# Antibody Fv variants against a Rubrivivax DUF4936 family protein

The surface covered by the binder on this Rubrivivax DUF4936 family protein comprised an alanine-rich helical stretch, the loop following it, and side chains from nearby strands. Structures and outcomes alike were computed, with no binding measurements behind them.

Target sequence: MRRYVYYRVAEGEVGACAEAARAVIASLPFGVELLRRPETRDGLATLMEVHQAPDEDAATDAEARLAAALAPWIVGKRHVERFVPL

Starting Fv: VH: QITLKESGPTLVKPTQTLTLTCTVSGFSLTLVGVHWIRQPPGKALEWLGVIWILGFTKYNAAFMSRLTITKDNSKNQVVLTMNNMDPVDTATYYCARVTIETTVLLYWGQGTLVTVSS VL: DIQMTQSPSSLSASVGDRVTITCKASQDIEDYLAWYQQKPGKAPKLLIYDASSRQTGVPDRFSGSGYGTDFTFTISSLQPEDIATYFCQQLYYKPLTFGQGTKLEIK

Computed backbone of the complex, before any changes:
């Protein structure tokens, strides 16, 4: 299963947010890639997480941990899109 | 059952420091952040700040010079400290938590009225 | 800071009436808006989140709409137990900010 999770962060806070995200990602039993949209809009950067979760329970646990840890920096909310292989 | 309960003094003199404790039950402070909000009598709610699972805090800039939020995960306690109290700080103080590590405040304590007067 | 302006500050209506309360944000907050009900001496109760989504257990007569800066909260048929103050709150940026409230009374 793949989950695509995106959210906005004030441009000046991207570094701190990414550092917190990487710390959580390092502790997960599967890979999460952290990306950034190249353009900013209204002083906000858009970050993307690509989750390589093995199952729904692992995906749900990782989302809960990342959402809680990154809450300090998120503007609005985390948007989650779920995909499975064809 | 998720509960939050505020405790501390109900009367404080001007210039004194207020300390309020939010005791939580039915969830772990390692899984979700806790917010402090106050409401002066007959007025709007004012967000004071939040402490998240890893101890990061954010404070409302109007209060941040005299406001500290700390927690003890093992005691299920979140502590609000506000220095240099003034009669305008008379309010009901609430602790509250979100549903999914967001800013949607679903679970609120009953609140505690703090009166600041000589 | 994002300021939330509610209108009206108070209103009086009869049981069965349709009640509408508005909330205006000082900047675009997309749909990141919540509505709360607060009865005297009680903590706020969440009714609506994401501008239009009803919280579990909230009666169908409560609804919300809007996007950007202009938001509307509606009670389709007022009931006696709906006497309360109603607040909007933006969820977009910290500090979290609330409307000043609308006090609703039954005539």
């Amino acid at each position: 299963m793949r989950r695509y999770v995106y959210y906005r962060v004030a441009e000046g806070e991207v570094g701190a947010c990414a550092e917190a995200a990487r710390a959580v990602i390092a502790s997960l039993p599967f890979g999460v890639e952290l990306l950034r949209r190249p353009e900013t809009r209204d002083g906000l950067a858009t970050l993307m997480e690509v989750h390589q979760a093995p199952d729904e329970d692992a995906a749900t646990d990782a989302e809960a941990r990342l959402a809680a840890a990154l809450a300090p920096w998120i503007v609005g909310k985390r948007h989650v899109e779920r995909f499975v292989p064809l | 059952q998720i509960t939050l309960k505020e405790s501390g003094p109900t009367l404080v003199k001007p210039t004194q420091t207020l300390t309020l404790t939010c005791t939580v039950s039915g969830f772990s402070l390692t899984l979700v952040g806790v917010h402090w909000i106050r409401q002066p009598p007959g007025k709007a709610l004012e967000w004071l700040g939040v402490i998240w699972i890893l101890g990061f805090t954010k404070y409302n800039a109007a209060f941040m010079s005299r406001l500290t939020i700390t927690k003890d995960n093992s005691k299920n306690q979140v502590v609000l400290t506000m220095n240099n109290m003034d009669p305008v700080d008379t309010a009901t103080y609430y602790c509250a938590r979100v549903t999914i590590e967001t800013t949607v405040l679903l679970y609120w304590g009953q609140g505690t009225l703090v009166t600041v007067s000589s | 800071d994002i300021q939330m302006t509610q209108s009206p500050s108070s209103l009086s209506a009869s049981v069965g009436d349709r009640v509408t309360i508005t909330c205006k944000a000082s900047q675009d907050i997309e749909d990141y808006l919540a509505w709360y009900q607060q009865k005297p001496g009680k903590a706020p109760k969440l009714l609506i989140y994401d501008a239009s989504s009803r919280q579990t257990g909230v009666p169908d007569r409560f609804s919300g709409s809007g996007y950007g800066t202009d938001f509307t909260f509606t009670i389709s048929s007022l009931q006696p137990e709906d006497i309360a103050t109603y607040f909007c709150q933006q969820l977009y940026y910290k500090p979290l900010t609330f409307g000043q409230g609308t006090k609703l009374e039954i005539k």

Numbering ran sequentially along each chain, not by an antibody scheme. Binder residues are labelled heavy-chain or light-chain. Each step modified the parent sequence, meaning the best design up to that point.

## The light chain and the target loop

Step 1 made light-chain Tyr32→Asn in CDR-L1. The tyrosine's contacts were unknown because the starting Fv could not be placed reliably on the target. The predicted consequence for complex formation was a large gain, and the variant became the parent sequence. The asparagine lay against target Gly76 and hydrogen-bonded to target Lys77, suggesting that a small polar side chain suited this loop better than a bulky ring.

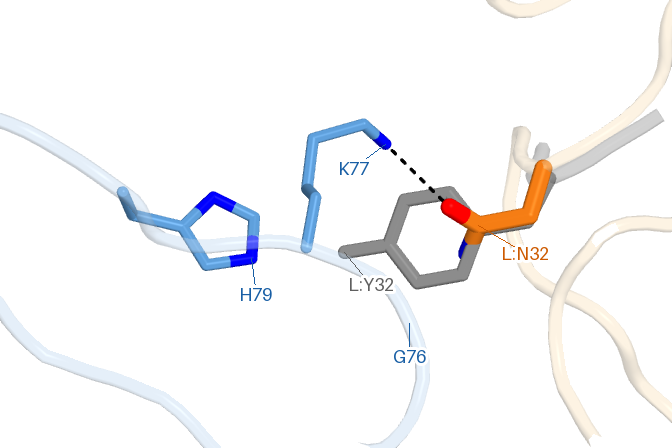
Light-chain Tyr32→Asn beside target Gly76, Lys77 and His79, with the old side chain gray, the new one orange and target residues blue. Dashes in these pictures mark polar contacts in a single prediction; only those that persist from model to model count as bonds in the text.

Step 2 made light-chain Tyr93→Arg in CDR-L3, where the tyrosine contacted target Leu44 and Val75. Carrying it, the binder was predicted to attach less firmly, and the parent sequence stood. Arginine kept only Val75, so the cost probably came from uncovering the hydrophobic leucine.

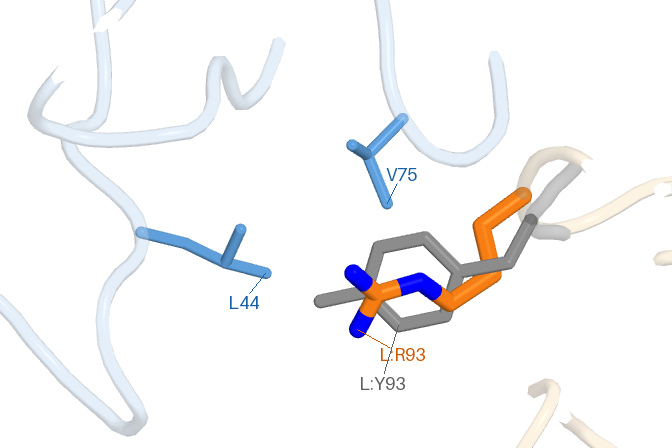
Light-chain Tyr93→Arg with target Leu44 and Val75.

## The target helix and adjoining loop

Step 3 combined heavy-chain Leu31→Asp/Phe56→Lys. The CDR-H1 leucine grazed target Ala68, and the CDR-H2 phenylalanine rested on target Pro72 and Trp73. The modelled hold was tighter than that of the parent sequence, and both substitutions were kept. The new residues had the same partners, while light-chain Asp50 gained packing against target Lys77 and light-chain Tyr93 left target Leu44. Charged groups may have suited partly exposed positions, but neither substitution was tested alone.

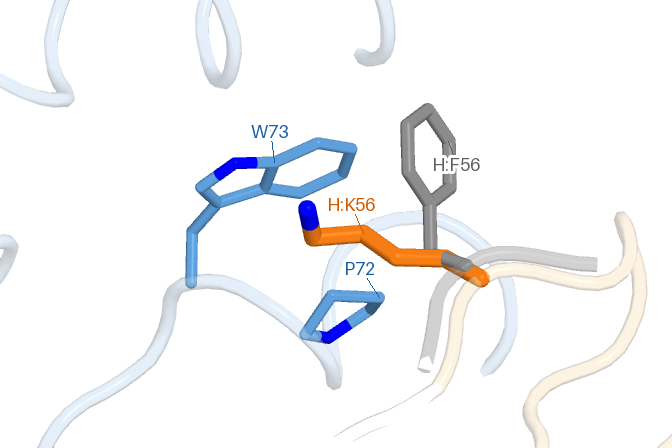
Heavy-chain Phe56→Lys with target Pro72 and Trp73.

Step 4 joined heavy-chain Leu54→Phe/Glu101→Pro, in CDR-H2 and CDR-H3, with light-chain Tyr93→Arg. The leucine and glutamate lacked stable contacts, and the tyrosine touched target Val75. Predicted affinity improved, and all three were carried forward. Phenylalanine reached target Ala69, proline met target Glu63, and arginine retained Val75. Added helix packing, or removing an acid near Glu63, plausibly helped. Arginine may have cost less than in step 2 because the Leu44 contact had already gone.

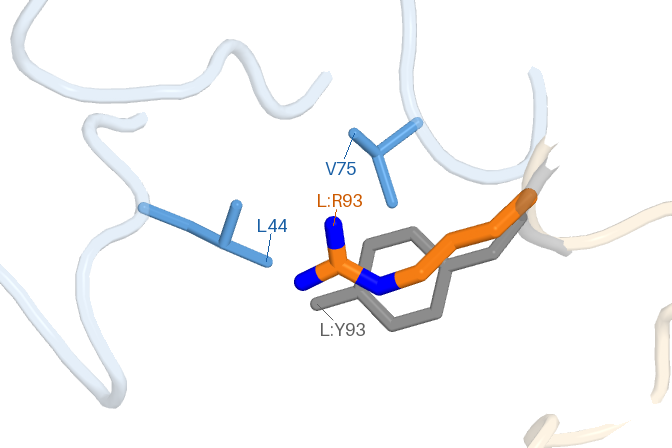
Light-chain Tyr93→Arg beside target Leu44 and Val75.

Step 5 made heavy-chain Asp31→Ile/Ile53→Ala/Thr103→Arg. The CDR-H2 isoleucine covered target Ala68 and Ala69, while the aspartate brushed Ala68 and the CDR-H3 threonine brushed target Gly76. This variant was expected to bind less strongly and was dropped. The new isoleucine still grazed Ala68, but the alanine had no lasting contact. Arginine hydrogen-bonded to the Gly76 backbone and lay against target Lys77, which lost its hydrogen bond to light-chain Asn32. Either disruption could have been responsible.

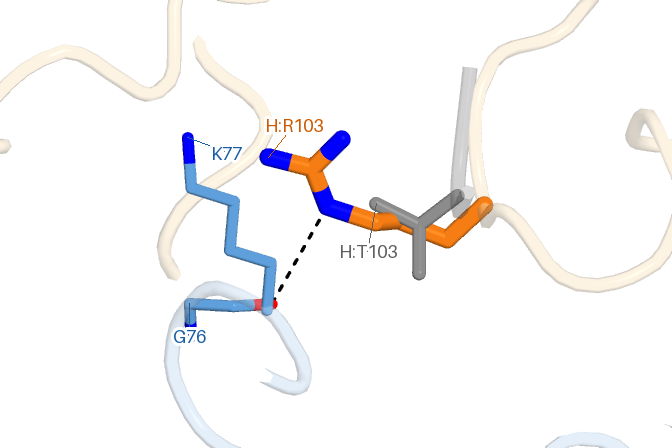
Heavy-chain Thr103→Arg with target Gly76 and Lys77.

Step 6 made heavy-chain Ile53→Glu alone, at the position covering target Ala68 and Ala69. Bearing this substitution, the binder was predicted to bind far less strongly, so isoleucine stayed. Glutamate touched Ala68 and hydrogen-bonded to the Ala69 backbone, and light-chain Asp50 stopped packing against target Lys77. The new bond probably could not repay the cost of desolvating a charge against alanines.

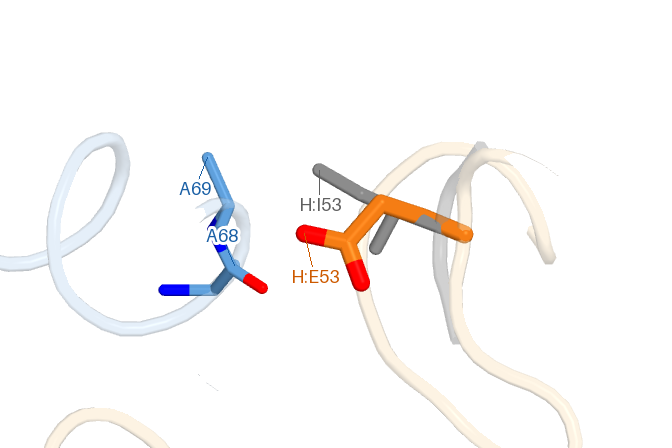
Heavy-chain Ile53→Glu with target Ala68 and Ala69.

## CDR-L1 and CDR-L3

Step 7 made light-chain Glu30→Gln/Lys94→Tyr. The glutamate formed a salt bridge with target Arg8, and the lysine skimmed target Ala71 and Ile74. The computed effect on complex formation was a large loss, and neither was kept. Glutamine only brushed Arg8, tyrosine only brushed Ala71, and the light-chain Asp50 packing lapsed. Losing the salt bridge was a likely cause, although the tyrosine could have contributed.

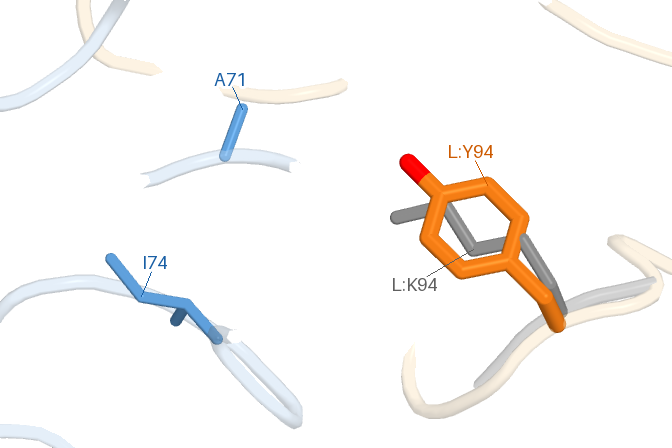
Light-chain Lys94→Tyr with target Ala71 and Ile74.

Step 8 made light-chain Leu91→Phe/Arg93→Asn, where leucine grazed target Gly76 and arginine lay on target Val75. The variant was predicted to attach about as firmly, leaving the parent sequence in place. Both contacts persisted, and light-chain Lys94 gained a hydrogen bond to the target Ile74 backbone. The light-chain Asp50 packing disappeared here too, so its loss alone seemed unlikely to explain steps 6 and 7.

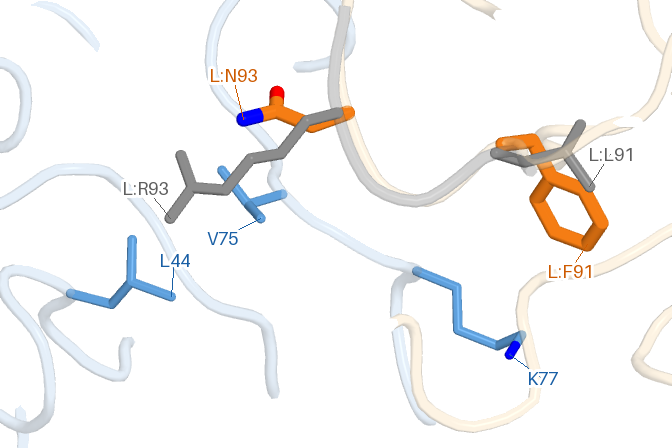
Light-chain Leu91→Phe/Arg93→Asn with target Leu44, Val75 and Lys77.

## Aromatic residues at the helix end and loop

Step 9 combined heavy-chain Trp52→Phe/Thr103→Asp with light-chain Tyr92→Phe. The CDR-H2 tryptophan covered target Ala71 and Pro72, and the threonine skimmed target Gly76. The CDR-L3 tyrosine lay on target Val75 and Gly76, sharing a backbone-to-backbone hydrogen bond with the latter. The modelled hold was about as tight as that of the parent sequence, which was retained. Both phenylalanines preserved these interactions, while aspartate made no steady contact. Heavy-chain Lys58 gained a hydrogen bond to the Pro72 backbone and heavy-chain Ile100 reached target Ala68, but the light-chain Asp50 packing was lost.

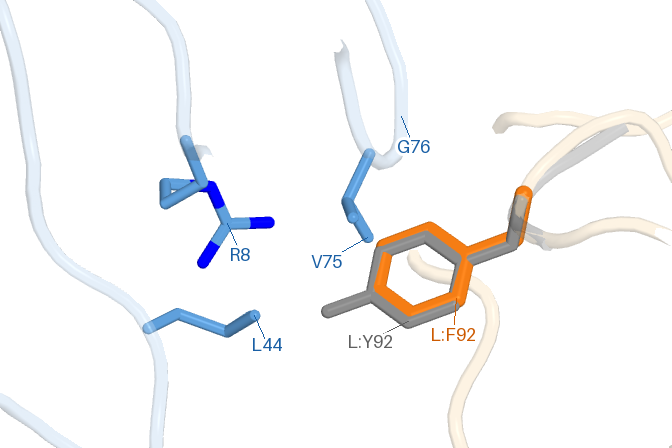
Light-chain Tyr92→Phe with target Arg8, Leu44, Val75 and Gly76.

Step 10 repeated heavy-chain Trp52→Phe and light-chain Tyr92→Phe at the same contacts, leaving the threonine intact. Predicted affinity was essentially unchanged, and the pair was not adopted. The interactions again survived, with the heavy-chain Lys58 bond gained and the light-chain Asp50 packing lost. A plain aromatic ring apparently sufficed at both sites, and a backbone hydrogen bond needs no tyrosine hydroxyl.

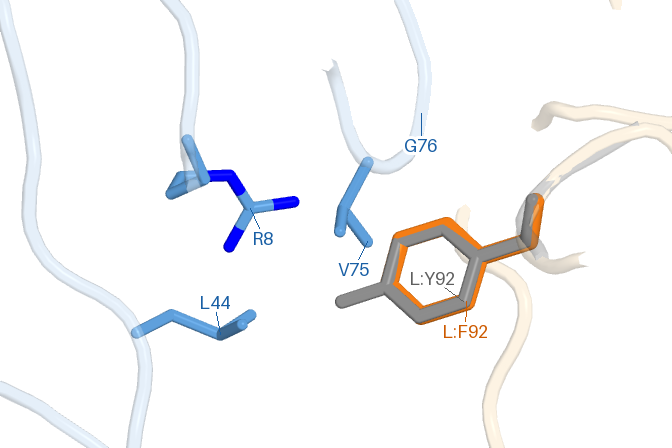
Light-chain Tyr92→Phe beside target Arg8, Leu44, Val75 and Gly76.

## CDR-H2 and CDR-H3 along the helix

Step 11 made heavy-chain Ile53→Pro/Ile100→Leu. The first isoleucine covered target Ala68 and Ala69, and the second contacted target Ala64. The edited binder was expected to bind less strongly and was set aside. Proline kept only Ala68, and leucine found no stable partner. Reduced packing or proline's backbone constraint may have been responsible.

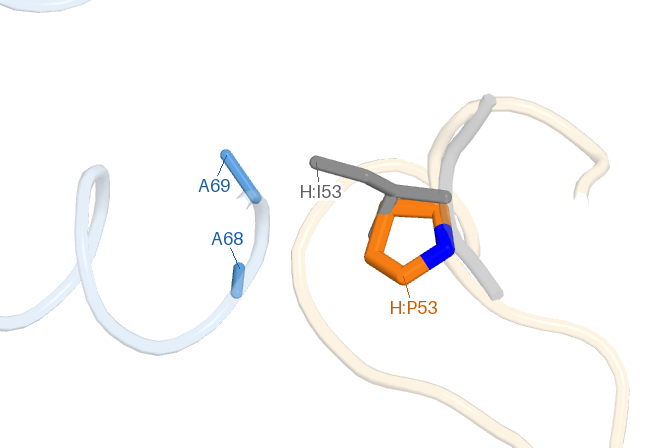
Heavy-chain Ile53→Pro with target Ala68 and Ala69.

Step 12 made heavy-chain Trp52→Phe/Ile100→Leu, where tryptophan met target Ala71 and Pro72 and isoleucine met target Ala64. Bearing these substitutions, the binder had roughly unchanged predicted strength, and the parent sequence stood. Phenylalanine kept both partners, and leucine shifted to target Ala67 and Ala68. Heavy-chain Lys58 and light-chain Asp50 behaved as in step 10. Tolerance of leucine here pointed toward proline as the liability in step 11, although the backgrounds differed.

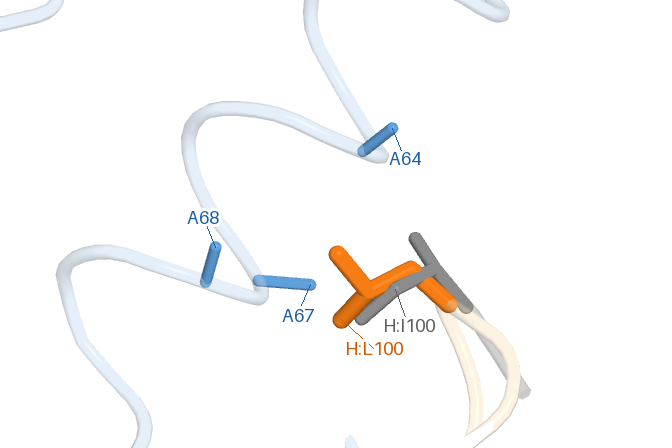
Heavy-chain Ile100→Leu with target Ala64, Ala67 and Ala68.

Step 13 made heavy-chain Ile100→Val at the contact with target Ala64. It made little computed difference to complex formation and was not kept. Valine still reached Ala64, suggesting that isoleucine's extra carbon was dispensable.

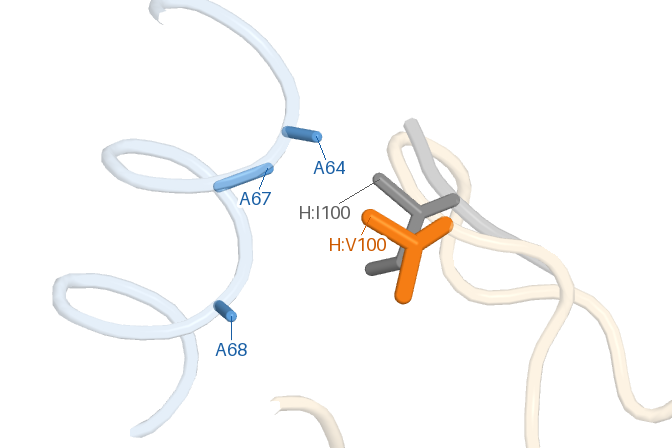
Heavy-chain Ile100→Val with target Ala64, Ala67 and Ala68.

Step 14 made heavy-chain Pro101→His, where proline rested against target Glu63. Carrying histidine, the binder was predicted to attach with similar firmness, and proline stayed. Histidine merely grazed target Thr60, so packing against Glu63 appeared inessential.

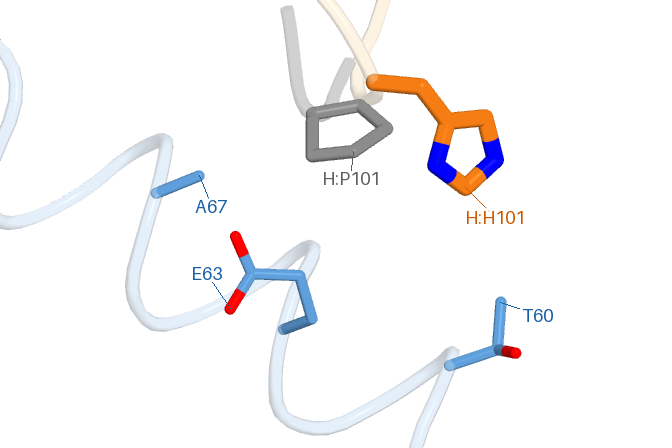
Heavy-chain Pro101→His with target Thr60, Glu63 and Ala67.

Step 15 made heavy-chain Ile53→Val over target Ala68 and Ala69. The modelled hold roughly matched that of the parent sequence, which remained. Valine kept only Ala68, as proline had, implying that side-chain character and backbone shape mattered more than reaching Ala69.

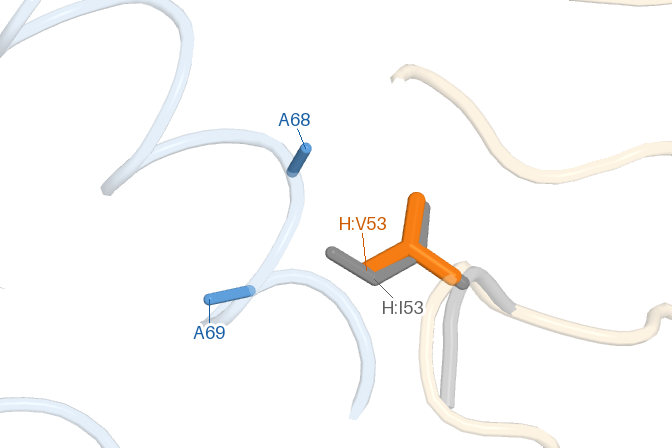
Heavy-chain Ile53→Val with target Ala68 and Ala69.

Step 16 combined heavy-chain Phe54→Leu/Pro101→Asp with light-chain Lys94→Leu. Phenylalanine contacted target Ala69, proline met target Glu63, and lysine skimmed target Ala71 and Ile74. Predicted affinity was reduced, and the set was dropped. None of the replacements made steady contact, and the light-chain Asp50 packing lapsed. Losing the ring or placing an acid near Glu63 were plausible causes, but neither was isolated.

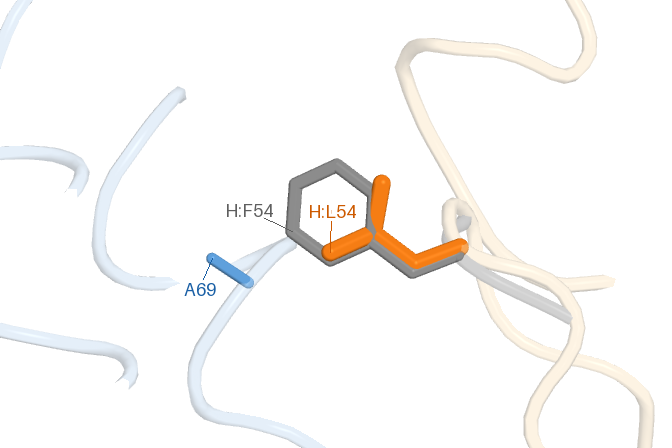
Heavy-chain Phe54→Leu with target Ala69.

Step 17 combined heavy-chain Asp31→Ser/Ile53→Phe with light-chain Leu91→Asn. Isoleucine covered target Ala68 and Ala69, while aspartate brushed Ala68 and leucine brushed target Gly76. The variant was expected to bind far less strongly and was rejected. All these contacts persisted, and heavy-chain Phe54 additionally reached target Pro72 and Trp73, so the contacts did not explain the loss.

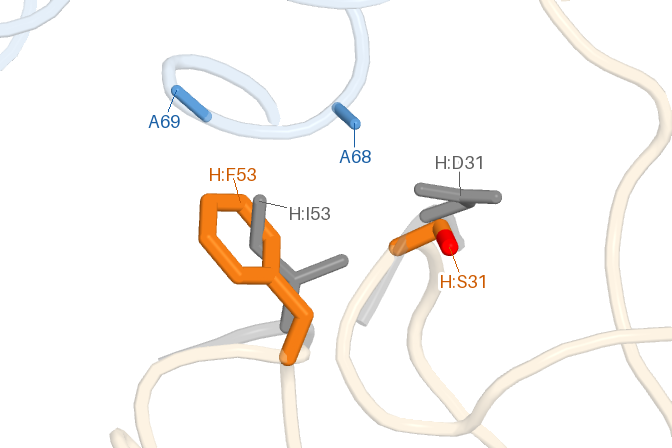
Heavy-chain Asp31→Ser/Ile53→Phe with target Ala68 and Ala69.

## The whole interface

The best design was the step 4 variant, which had a confidently modelled interface and was predicted to bind far better than the start. It carried heavy-chain Leu31→Asp/Leu54→Phe/Phe56→Lys/Glu101→Pro and light-chain Tyr32→Asn/Tyr93→Arg.

Final Fv: VH: QITLKESGPTLVKPTQTLTLTCTVSGFSLTDVGVHWIRQPPGKALEWLGVIWIFGKTKYNAAFMSRLTITKDNSKNQVVLTMNNMDPVDTATYYCARVTIPTTVLLYWGQGTLVTVSS VL: DIQMTQSPSSLSASVGDRVTITCKASQDIEDNLAWYQQKPGKAPKLLIYDASSRQTGVPDRFSGSGYGTDFTFTISSLQPEDIATYFCQQLYRKPLTFGQGTKLEIK

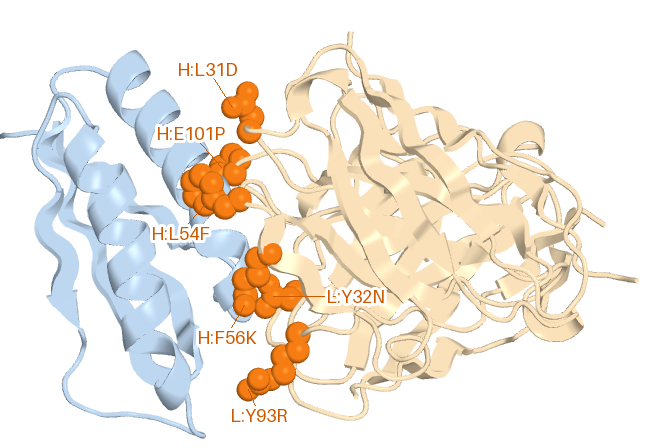
The final complex, with the target pale blue, the binder pale orange and side chains differing from the start as orange spheres.

At the target loop, the predictions favored a small polar residue at light-chain 32, where asparagine gave the only gain traced to a single substitution. Acids surrounded it: light-chain Asp31 and Asp50 formed salt bridges with target Lys77, and light-chain Glu30 with target Arg8. Light-chain 92 accepted tyrosine or phenylalanine against target Val75 and Gly76.

Along the helix, the predictions favored an aromatic ring at heavy-chain 52, isoleucine or valine at heavy-chain 53, and an aliphatic side chain at heavy-chain 100. Heavy-chain Phe54, Lys56 and a non-acidic residue at 101 were supported only in combinations. The clearest thing to avoid was an acid at heavy-chain 53, against the target's alanines. With less certainty, the predictions also disfavored alanine, proline or phenylalanine there, and removal of the charge facing target Arg8.